A binder for this site on the antitoxin subunit of a toxin-antitoxin system from Alkalispirochaeta sphaeroplastigenens faces a problem of mixed chemistry. The target's helices display leucines and aromatic rings among aspartates, lysine and arginines. Covering nonpolar surface is generally favorable, but stripping water from a nearby charge is costly unless that charge finds a partner.

Target sequence: MNATLKATLESALVENDGHSAIIQENRNLLLPLFPLTLDKLENLQKTDMAYVDQLLYRFLKMQDSLGTRLIPGLYSFLEADDNPRPFLDRLRRMEKLGVLTSEEDWQLFRELRNNLAHEYPDSKDQTVENLNQLFQEMPRFLDLYTVLKEQTRARLDQD

The starting design is a 67-residue helical minibinder: SEVDEAFDEIFKLMDEGNLKAYKKAMKIAEKLLEKLEKNGDGSYEVEDKVGTVKLLIKFLKRLIENQ

In silico complex, binder last:
């Protein structure tokens, strides 16, 4: 493995270990609050809403870091491919190799992020549902990272 | 890439945690969104980045209002 790729992968693991730890900690603090109802969301104290936003922000940072740094770096190590492939094709190949748990799960997390970015001015119930779904699925997102991390470390340890 | 560097700068500014940094991050995010929508080729990568920056703008608006 060339030294630049190794350094990139090691840096991505350090970064995402940090994101994962913050997500787990913040999610644990928010457990009594979830699942939200419309009444709870409308009556959240400012500090509770700030914790929810921090959780979402960390999810966003981690999703971006995985998609921009760790996943492409691990793929480059595995495939040595002269022809760039679309991102989704790379995910499917990584799933078949056992280094990504599920391309469908990645797509679910992307959809959840996009739904939260969208304004629903006449359906606050949809916002509540999207927040609850993301909160429920976050352990699955962290499990996806855990497998990526284990597979990356295995390759780094091979020399 | 230029897009990835812009995201890194936005994240760095948001982590500084002050009003001046949030306002600067907002300007970068708004410019980035405009650029991404001009390049709206329908690709997965562009649409993914559009979703990310839209959510960041939403967070930044709330952070600025709370100062």
């Amino acid at each position: 493995m060339n030294a630049t790729l190794k350094a990139t992968l090691e840096s991505a693991l350090v970064e995402n270990d940090g994101h994962s730890a913050i997500i787990q900690e913040n999610r644990n603090l928010l457990l009594p609050l979830f699942p939200l109802t419309l009444d709870k969301l409308e009556n959240l104290q400012k500090t509770d809403m700030a914790y929810v936003d921090q959780l979402l922000y960390r999810f966003l940072k981690m999703q971006d870091s995985l998609g921009t740094r760790l996943i492409p770096g691990l793929y480059s190590f595995l495939e040595a491919d002269d022809n760039p492939r679309p991102f989704l094709d790379r995910l499917r190949r990584m799933e078949k190799l056992g280094v990504l748990t599920s391309e469908e799960d990645w797509q679910l997390f992307r959809e959840l992020r996009n739904n939260l970015a969208h304004e629903y001015p006449d359906s606050k119930d949809q916002t509540v549902e999207n927040l609850n779904q993301l909160f429920q699925e976050m352990p699955r997102f962290l499990d996806l990272y855990t497998v990526l991390k284990e597979q990356t470390r295995a390759r780094l340890d091979q020399d | 890439s230029e897009v990835d560097e812009a995201f890194d700068e936005i994240f760095k500014l948001m982590d500084e945690g002050n009003l001046k940094a949030y306002k600067k991050a907002m300007k970068i995010a708004e410019k980035l969104l405009e650029k991404l929508e001009k390049n709206g080729d329908g690709s997965y990568e562009v649409e993914d980045k559009v979703g990310t920056v839209k959510l960041l703008i939403k967070f930044l608006k709330r952070l600025i209002e709370n100062q």

All structures and outcomes here are computed, with each verdict coming from a prediction of the interface and none from an experiment. Each mutant is made from, and compared with, the parent, meaning the best design so far. Mutations always refer to the binder, and target residues are marked as such.

## Mutant 1: D15E/D48Q

D15E/D48Q is predicted to destabilize the complex severely. In the parent, Asp15 hydrogen-bonds to target Tyr57 and forms a salt bridge with target Lys61, while Asp48 pairs with target Arg113. One mutation lengthens an acid and the other removes a charge, so either could upset these pairings. The model cannot place the mutant reliably, leaving no new contacts to interpret.

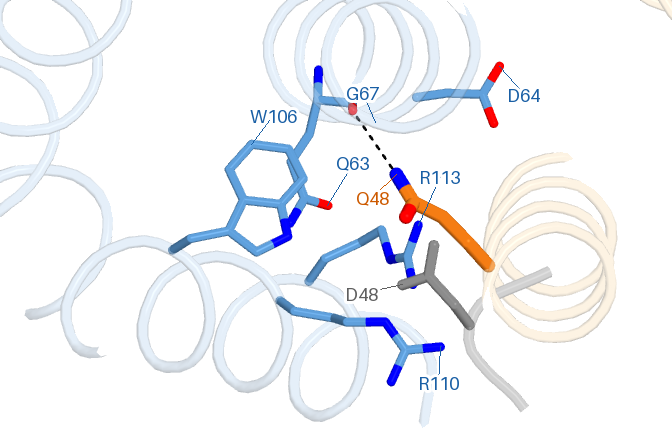
D48Q is shown with the old side chain in gray, the new one in orange and target residues, including Arg110 and Arg113, in blue. Throughout, dashed lines are the polar contacts of just the one model drawn; a bond that most other predictions lack is treated as absent in the text.

## Mutant 2: F11Y/N66D

With F11Y/N66D, the modelled interaction stays about the same. Like Phe11, Tyr11 lies against target Tyr57 and Lys61, and it adds a hydrogen bond to target Asp64. Asp66 gives up the contact that Asn66 makes with target Lys46. Gain and loss may cancel, or both may be minor.

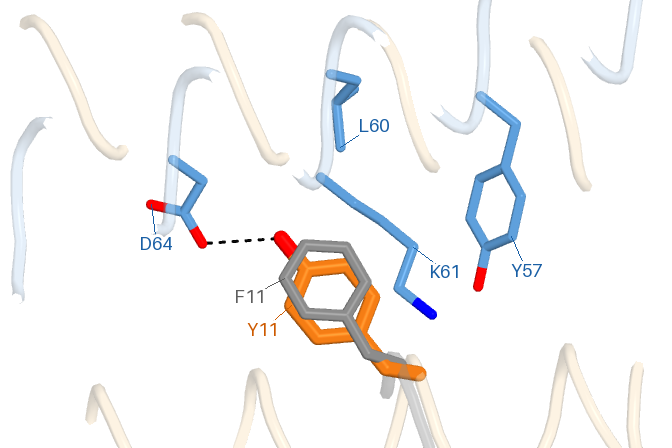
F11Y is shown beside target Tyr57, Leu60, Lys61 and Asp64.

## Mutant 3: F59L

F59L is expected to be a stronger binder. On the binder's third helix, Phe59 rests against target Leu56 and Tyr57. Leucine keeps these neighbors and also meets target Asp53, although binder Lys49 loses its hydrogen bond to target Thr68. A smaller, branched side chain probably fits this patch better than a flat ring. This mutant becomes the parent.

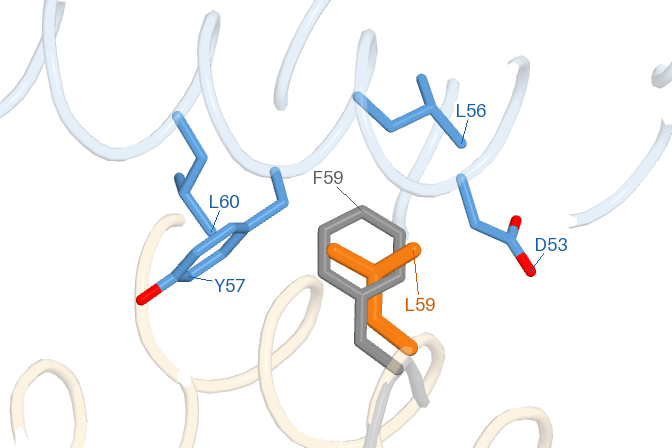
F59L is shown with target Asp53, Leu56, Tyr57 and Leu60.

## Mutant 4: A21S/L55M

A21S/L55M leaves predicted stability essentially unchanged. Position 21, on the second helix, has no lasting contact with the target as either residue. Leu55 touches target Leu60, Leu116 and Ala117, and the longer methionine extends that reach to target Leu56 and Arg113 without evident benefit.

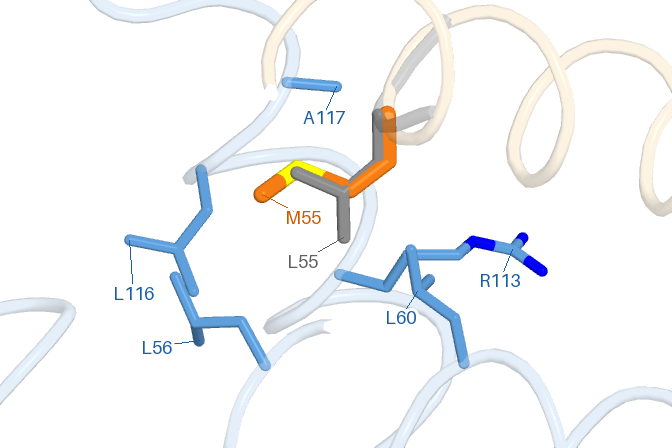
L55M is shown among target Leu56, Leu60, Arg113, Leu116 and Ala117.

## Mutant 5: L55M

L55M alone is about as likely to bind as the parent, by the model. Methionine makes the same wider set of contacts, so Ser21 is unlikely to be masking a gain in the previous mutant. Touching more residues need not help, perhaps because a flexible side chain pays for being held still.

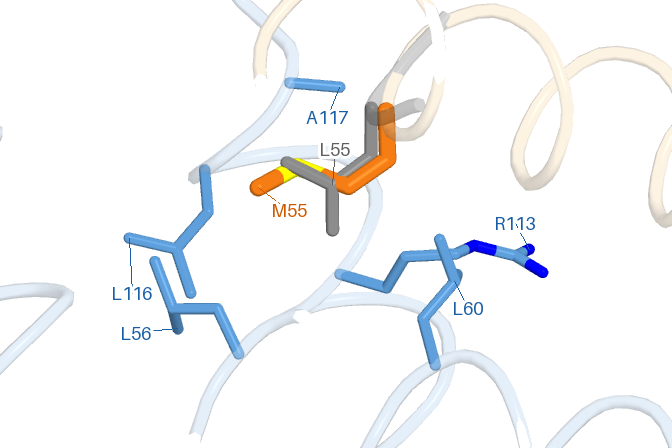
The single mutation L55M is shown with target Leu56, Leu60, Arg113, Leu116 and Ala117.

## Mutant 6: Q67N

Q67N makes no appreciable difference to the modelled interaction. It shortens the amide side chain at the binder's C terminus, where neither version engages the target steadily.

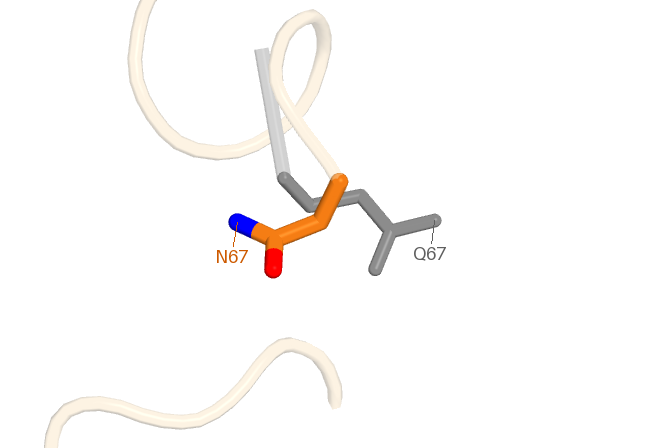
Q67N is shown with no target residue close enough to draw.

## Mutant 7: E47D/D48E

E47D/D48E is expected to bind about as well as the parent. Position 47 only grazes the target before and after. Glu48 preserves the salt bridges that Asp48 makes with target Arg110 and Arg113, suggesting that these long, flexible partners can accommodate either length of acid.

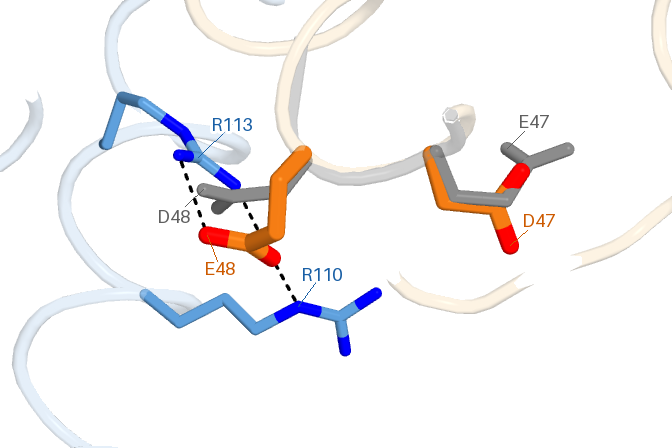
E47D and D48E are shown near target Arg110 and Arg113.

## Mutant 8: F11V/E45A/K49E/L56F

The modelled interaction gets much weaker with F11V/E45A/K49E/L56F. Val11 keeps the backbone hydrogen bond to target Tyr57, but neither it nor the new Phe56 packs against that ring as the parent's residues do. Ala45 loses a salt bridge to target Arg90, and the charge reversal at 49 removes the one to target Asp64. Uncovering the tyrosine and breaking ion pairs are both plausible causes, and this mutant cannot separate them.

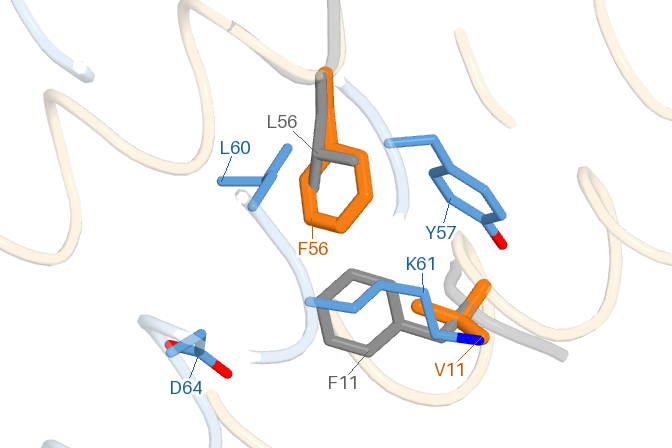
F11V and L56F are shown with target Tyr57, Leu60, Lys61 and Asp64.

## Mutant 9: V53I/L59F

V53I/L59F is predicted to destabilize the complex. Binder position 53 has no steady target contact either way. Restoring Phe59 trades contact with target Asp53 for target Leu60, and binder Arg62 also stops packing against that aspartate. Although Lys49 regains its hydrogen bond to target Thr68, the result fits the earlier preference for leucine at 59.

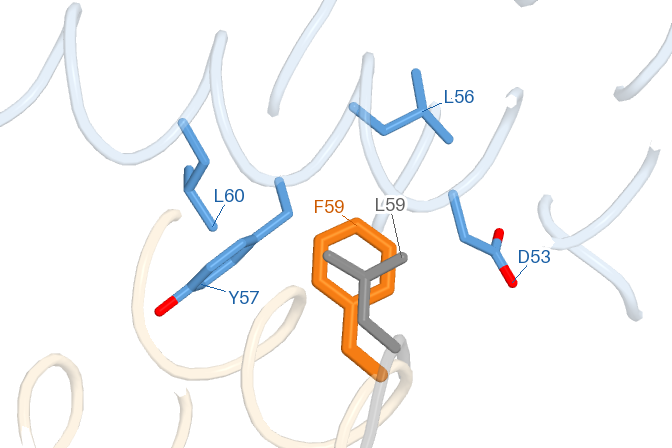
L59F is shown beside target Asp53, Leu56, Tyr57 and Leu60.

## Mutant 10: D4R/L55M

By the model, D4R/L55M is more likely to bind. Asp4, on the first helix, has no stable partner in the parent, whereas Arg4 forms a salt bridge with target Asp64, which binder Lys49 relinquishes. Met55 spreads over the same surface as before. Since L55M alone is neutral on this parent, the gain probably depends on D4R, which replaces an acid near an acidic part of the target. Both mutations are carried forward.

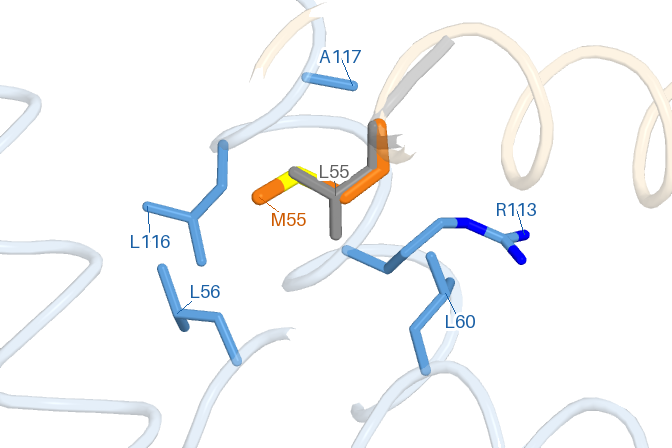
L55M is shown against target Leu56, Leu60, Arg113, Leu116 and Ala117.

## Mutant 11: F11D/T52E/M55R/K58Q

F11D/T52E/M55R/K58Q is expected to be a far weaker binder. Asp11 loses the aromatic packing and sits near target Glu15, while Glu52 exchanges threonine's hydrogen bond to target Arg113 for a place near target Asp64. Both put like charges together. Arg55 hydrogen-bonds to the backbone of target Leu116 but abandons methionine's packing, and Gln58 loses lysine's hydrogen bonds to the target backbone.

The binder also shifts, breaking the salt bridges of Arg4 and Asp15. Repulsion and lost nonpolar contact probably act together.

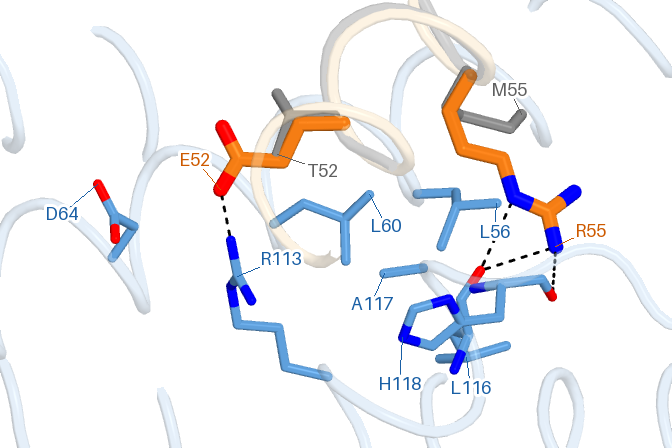
M55R and T52E are shown with the old binder laid onto the new pose, near target residues including Leu60, Asp64, Arg113 and Leu116.

## Mutant 12: F7I/E16K/K58F/E65A

F7I/E16K/K58F/E65A is predicted to stabilize the complex. Only position 58 contacts the target consistently: lysine hydrogen-bonds to the backbone of target Leu116 and Glu119, whereas phenylalanine lies on target Ala117. Elsewhere, Tyr44 gains a hydrogen bond to target Arg110, and binder Leu56, Leu59 and Arg62 lose some packing.

A nonpolar cover may suit this edge of the site, but the other mutations could act through helix packing or overall charge, so none can take sole credit. All four pass into the new parent.

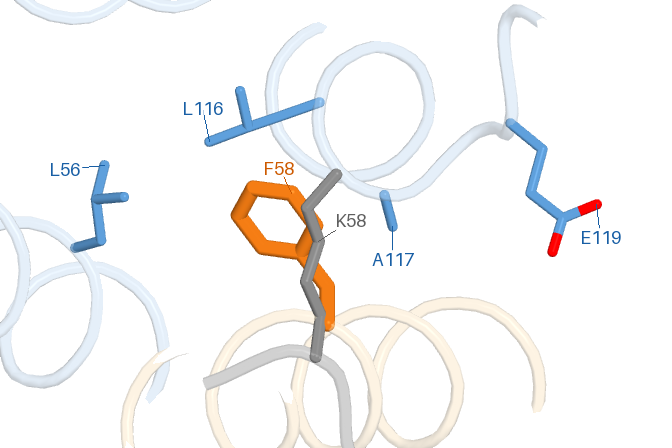
K58F is shown with target Leu56, Leu116, Ala117 and Glu119.

## Mutant 13: D48N/L59I

Predicted stability holds roughly level with D48N/L59I. Asn48 gives up the salt bridges to target Arg110 and Arg113 but hydrogen-bonds to the latter. Ile59 keeps leucine's contacts with target Leu56 and Tyr57 and adds target Leu60. Unless the mutations offset each other, position 48 can do without a charge and position 59 accepts another branched aliphatic residue.

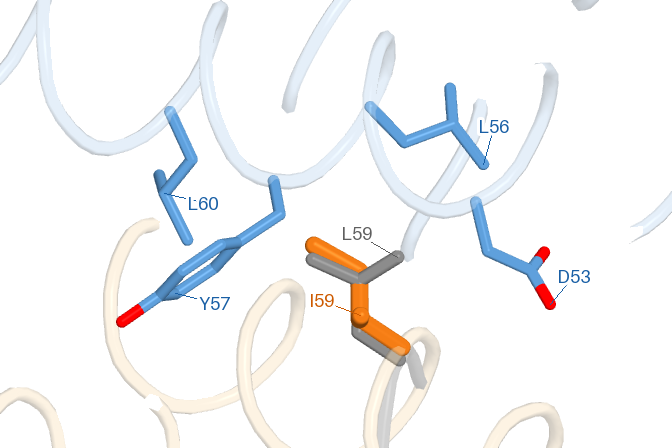
L59I is shown next to target Asp53, Leu56, Tyr57 and Leu60.

## Mutant 14: L59F

With L59F alone, the modelled interaction gets weaker. The ring adds target Leu60 to leucine's contacts, but Phe58 leaves target Ala117, Phe11 loses its backbone hydrogen bond to target Tyr57, and binder Asp8 approaches target Asp64. The bulkier residue seems to disturb how the binder sits. Leu59 does not touch target Asp53 in this parent, so that contact cannot fully explain leucine's advantage.

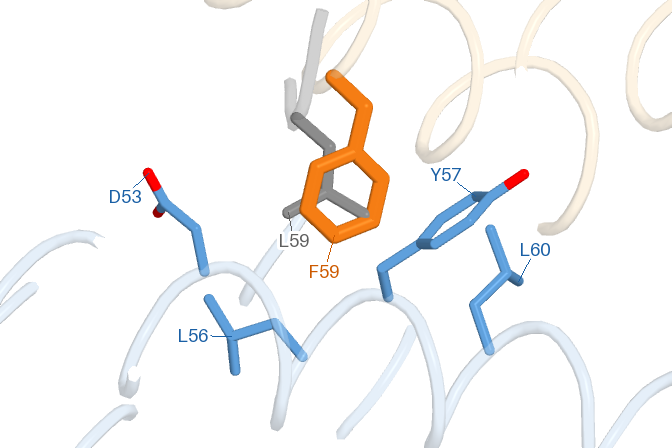
L59F is shown among target Asp53, Leu56, Tyr57 and Leu60.

## Mutant 15: F11H/D15Q/L59M/N66Y

The model makes F11H/D15Q/L59M/N66Y much less likely to bind. His11 still meets target Tyr57 and Lys61, though with a more polar ring, and Met59 keeps leucine's neighbors. Gln15 loses the hydrogen bond to target Tyr57 and the salt bridge to target Lys61. Tyr66 swaps a hydrogen bond to target Asp53 for packing against target Met49. Losing Asp15 is a reasonable suspect, as mutant 1 also replaces it, but neither mutant isolates it.

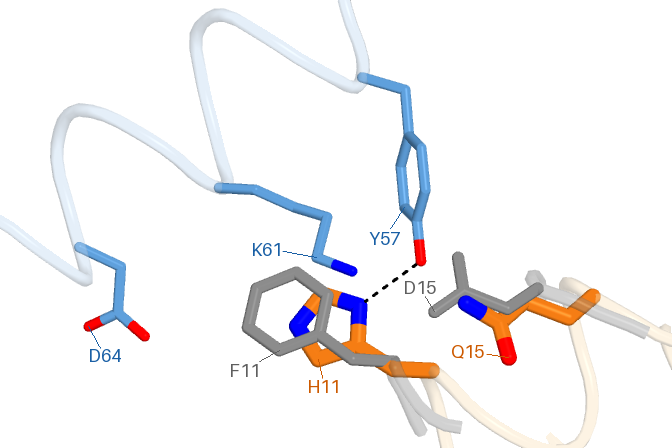
F11H and D15Q are shown with target Tyr57, Lys61 and Asp64.

## Mutant 16: K61R

K61R is predicted neither to stabilize nor to destabilize the complex. Binder Lys61 merely brushes target Glu119, and arginine keeps the charge without finding a regular partner.

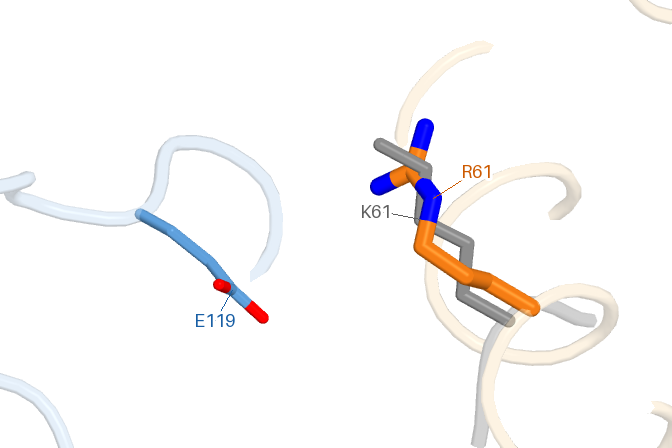
K61R is shown near target Glu119.

## Mutant 17: K12A/N39Y

Expected binding is much the same for K12A/N39Y. These positions, on the first and second helices, form no persistent target contacts before or after, which probably explains why such different side chains are tolerated.

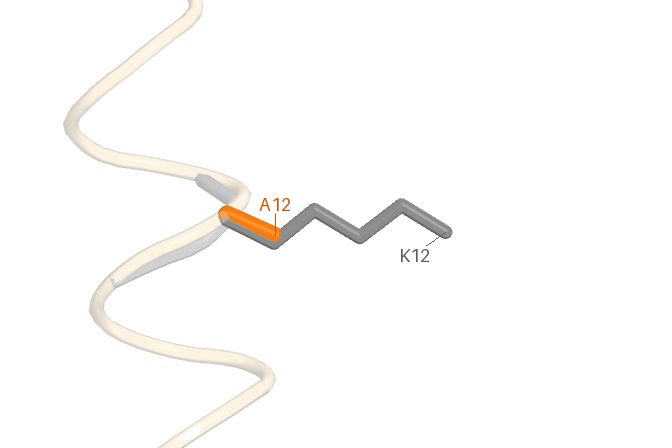
K12A is shown without target residues, as none lies near enough.

## Mutant 18: M55Y

M55Y leaves the modelled interaction about where it is. Tyrosine retains contact with target Leu60, Arg113 and Leu116 and loses target Ala117. It also reaches target Leu56 and Phe59, hydrogen-bonding to the backbone of that leucine. There appears to be room for a ring here, but no net reward.

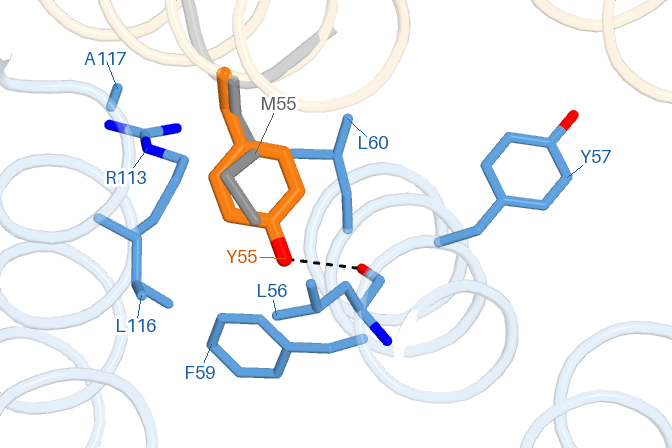
M55Y is shown among target residues including Leu56, Phe59, Leu60, Arg113 and Leu116.

## Mutant 19: R4Q/M55L

R4Q/M55L is about as likely to bind as the parent, by the model. Gln4 replaces the salt bridge to target Asp64 with a hydrogen bond and touches target Thr68, while binder Lys49 resumes its pairing with that aspartate. Leu55 covers the same residues as methionine. The gain in mutant 10 may therefore reflect removing Asp4 or supplying a polar partner there, more than a need for arginine itself.

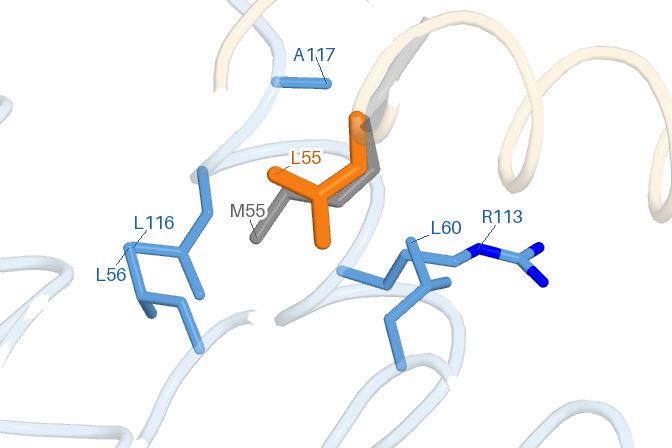
M55L is shown with target Leu56, Leu60, Arg113, Leu116 and Ala117.

## What the target asks of a binder

The best design overall is mutant 12, which carries D4R/F7I/E16K/L55M/K58F/F59L/E65A and is expected to be a far stronger binder than the starting design.

Final sequence: SEVREAIDEIFKLMDKGNLKAYKKAMKIAEKLLEKLEKNGDGSYEVEDKVGTVKMLIFLLKRLIANQ

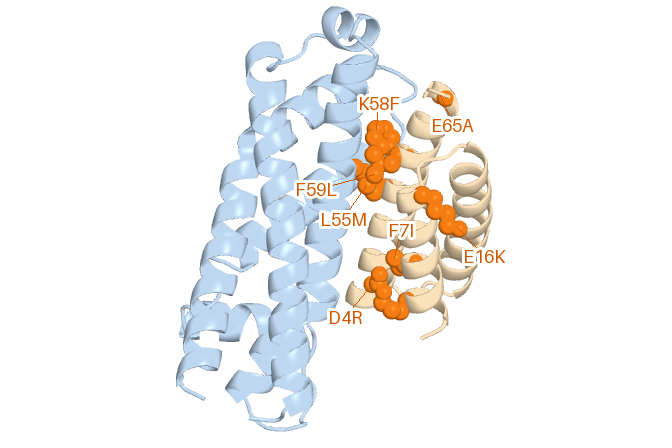
The final complex is shown with the target in pale blue, the binder in pale orange and the side chains that differ from the start as orange spheres.

In this confidently predicted interface, the binder's first and third helices make the contacts. The predictions favor a nonpolar center, with binder Phe11, Met14, Met55, Leu56, Phe58 and Leu59 covering target Leu56, Tyr57, Leu60, Leu116 and Ala117. The clearest preference is for leucine over phenylalanine at 59, where isoleucine also seems acceptable. Position 11 appears to suit phenylalanine or tyrosine, and 55 accepts leucine, methionine or tyrosine. Phe58 is supported only as part of a group.

Around that center, the predictions favor complementary polar groups: Asp15 facing target Tyr57 and Lys61, arginine or glutamine at 4 facing target Asp64, and an acid or asparagine at 48 facing target Arg113. Tyr44 lies against target Phe87, Leu88 and Arg110, Thr52 hydrogen-bonds to target Arg113, and Arg62 and Asn66 engage target Asp53, though none of these is tested alone.

The predictions disfavor combinations that put charges into the nonpolar center, add acids near target Asp64, remove the ring at 11 or replace Asp15. Extra contacts alone are a poor guide, since the model seems to reward a side chain that fits without unsettling its neighbors.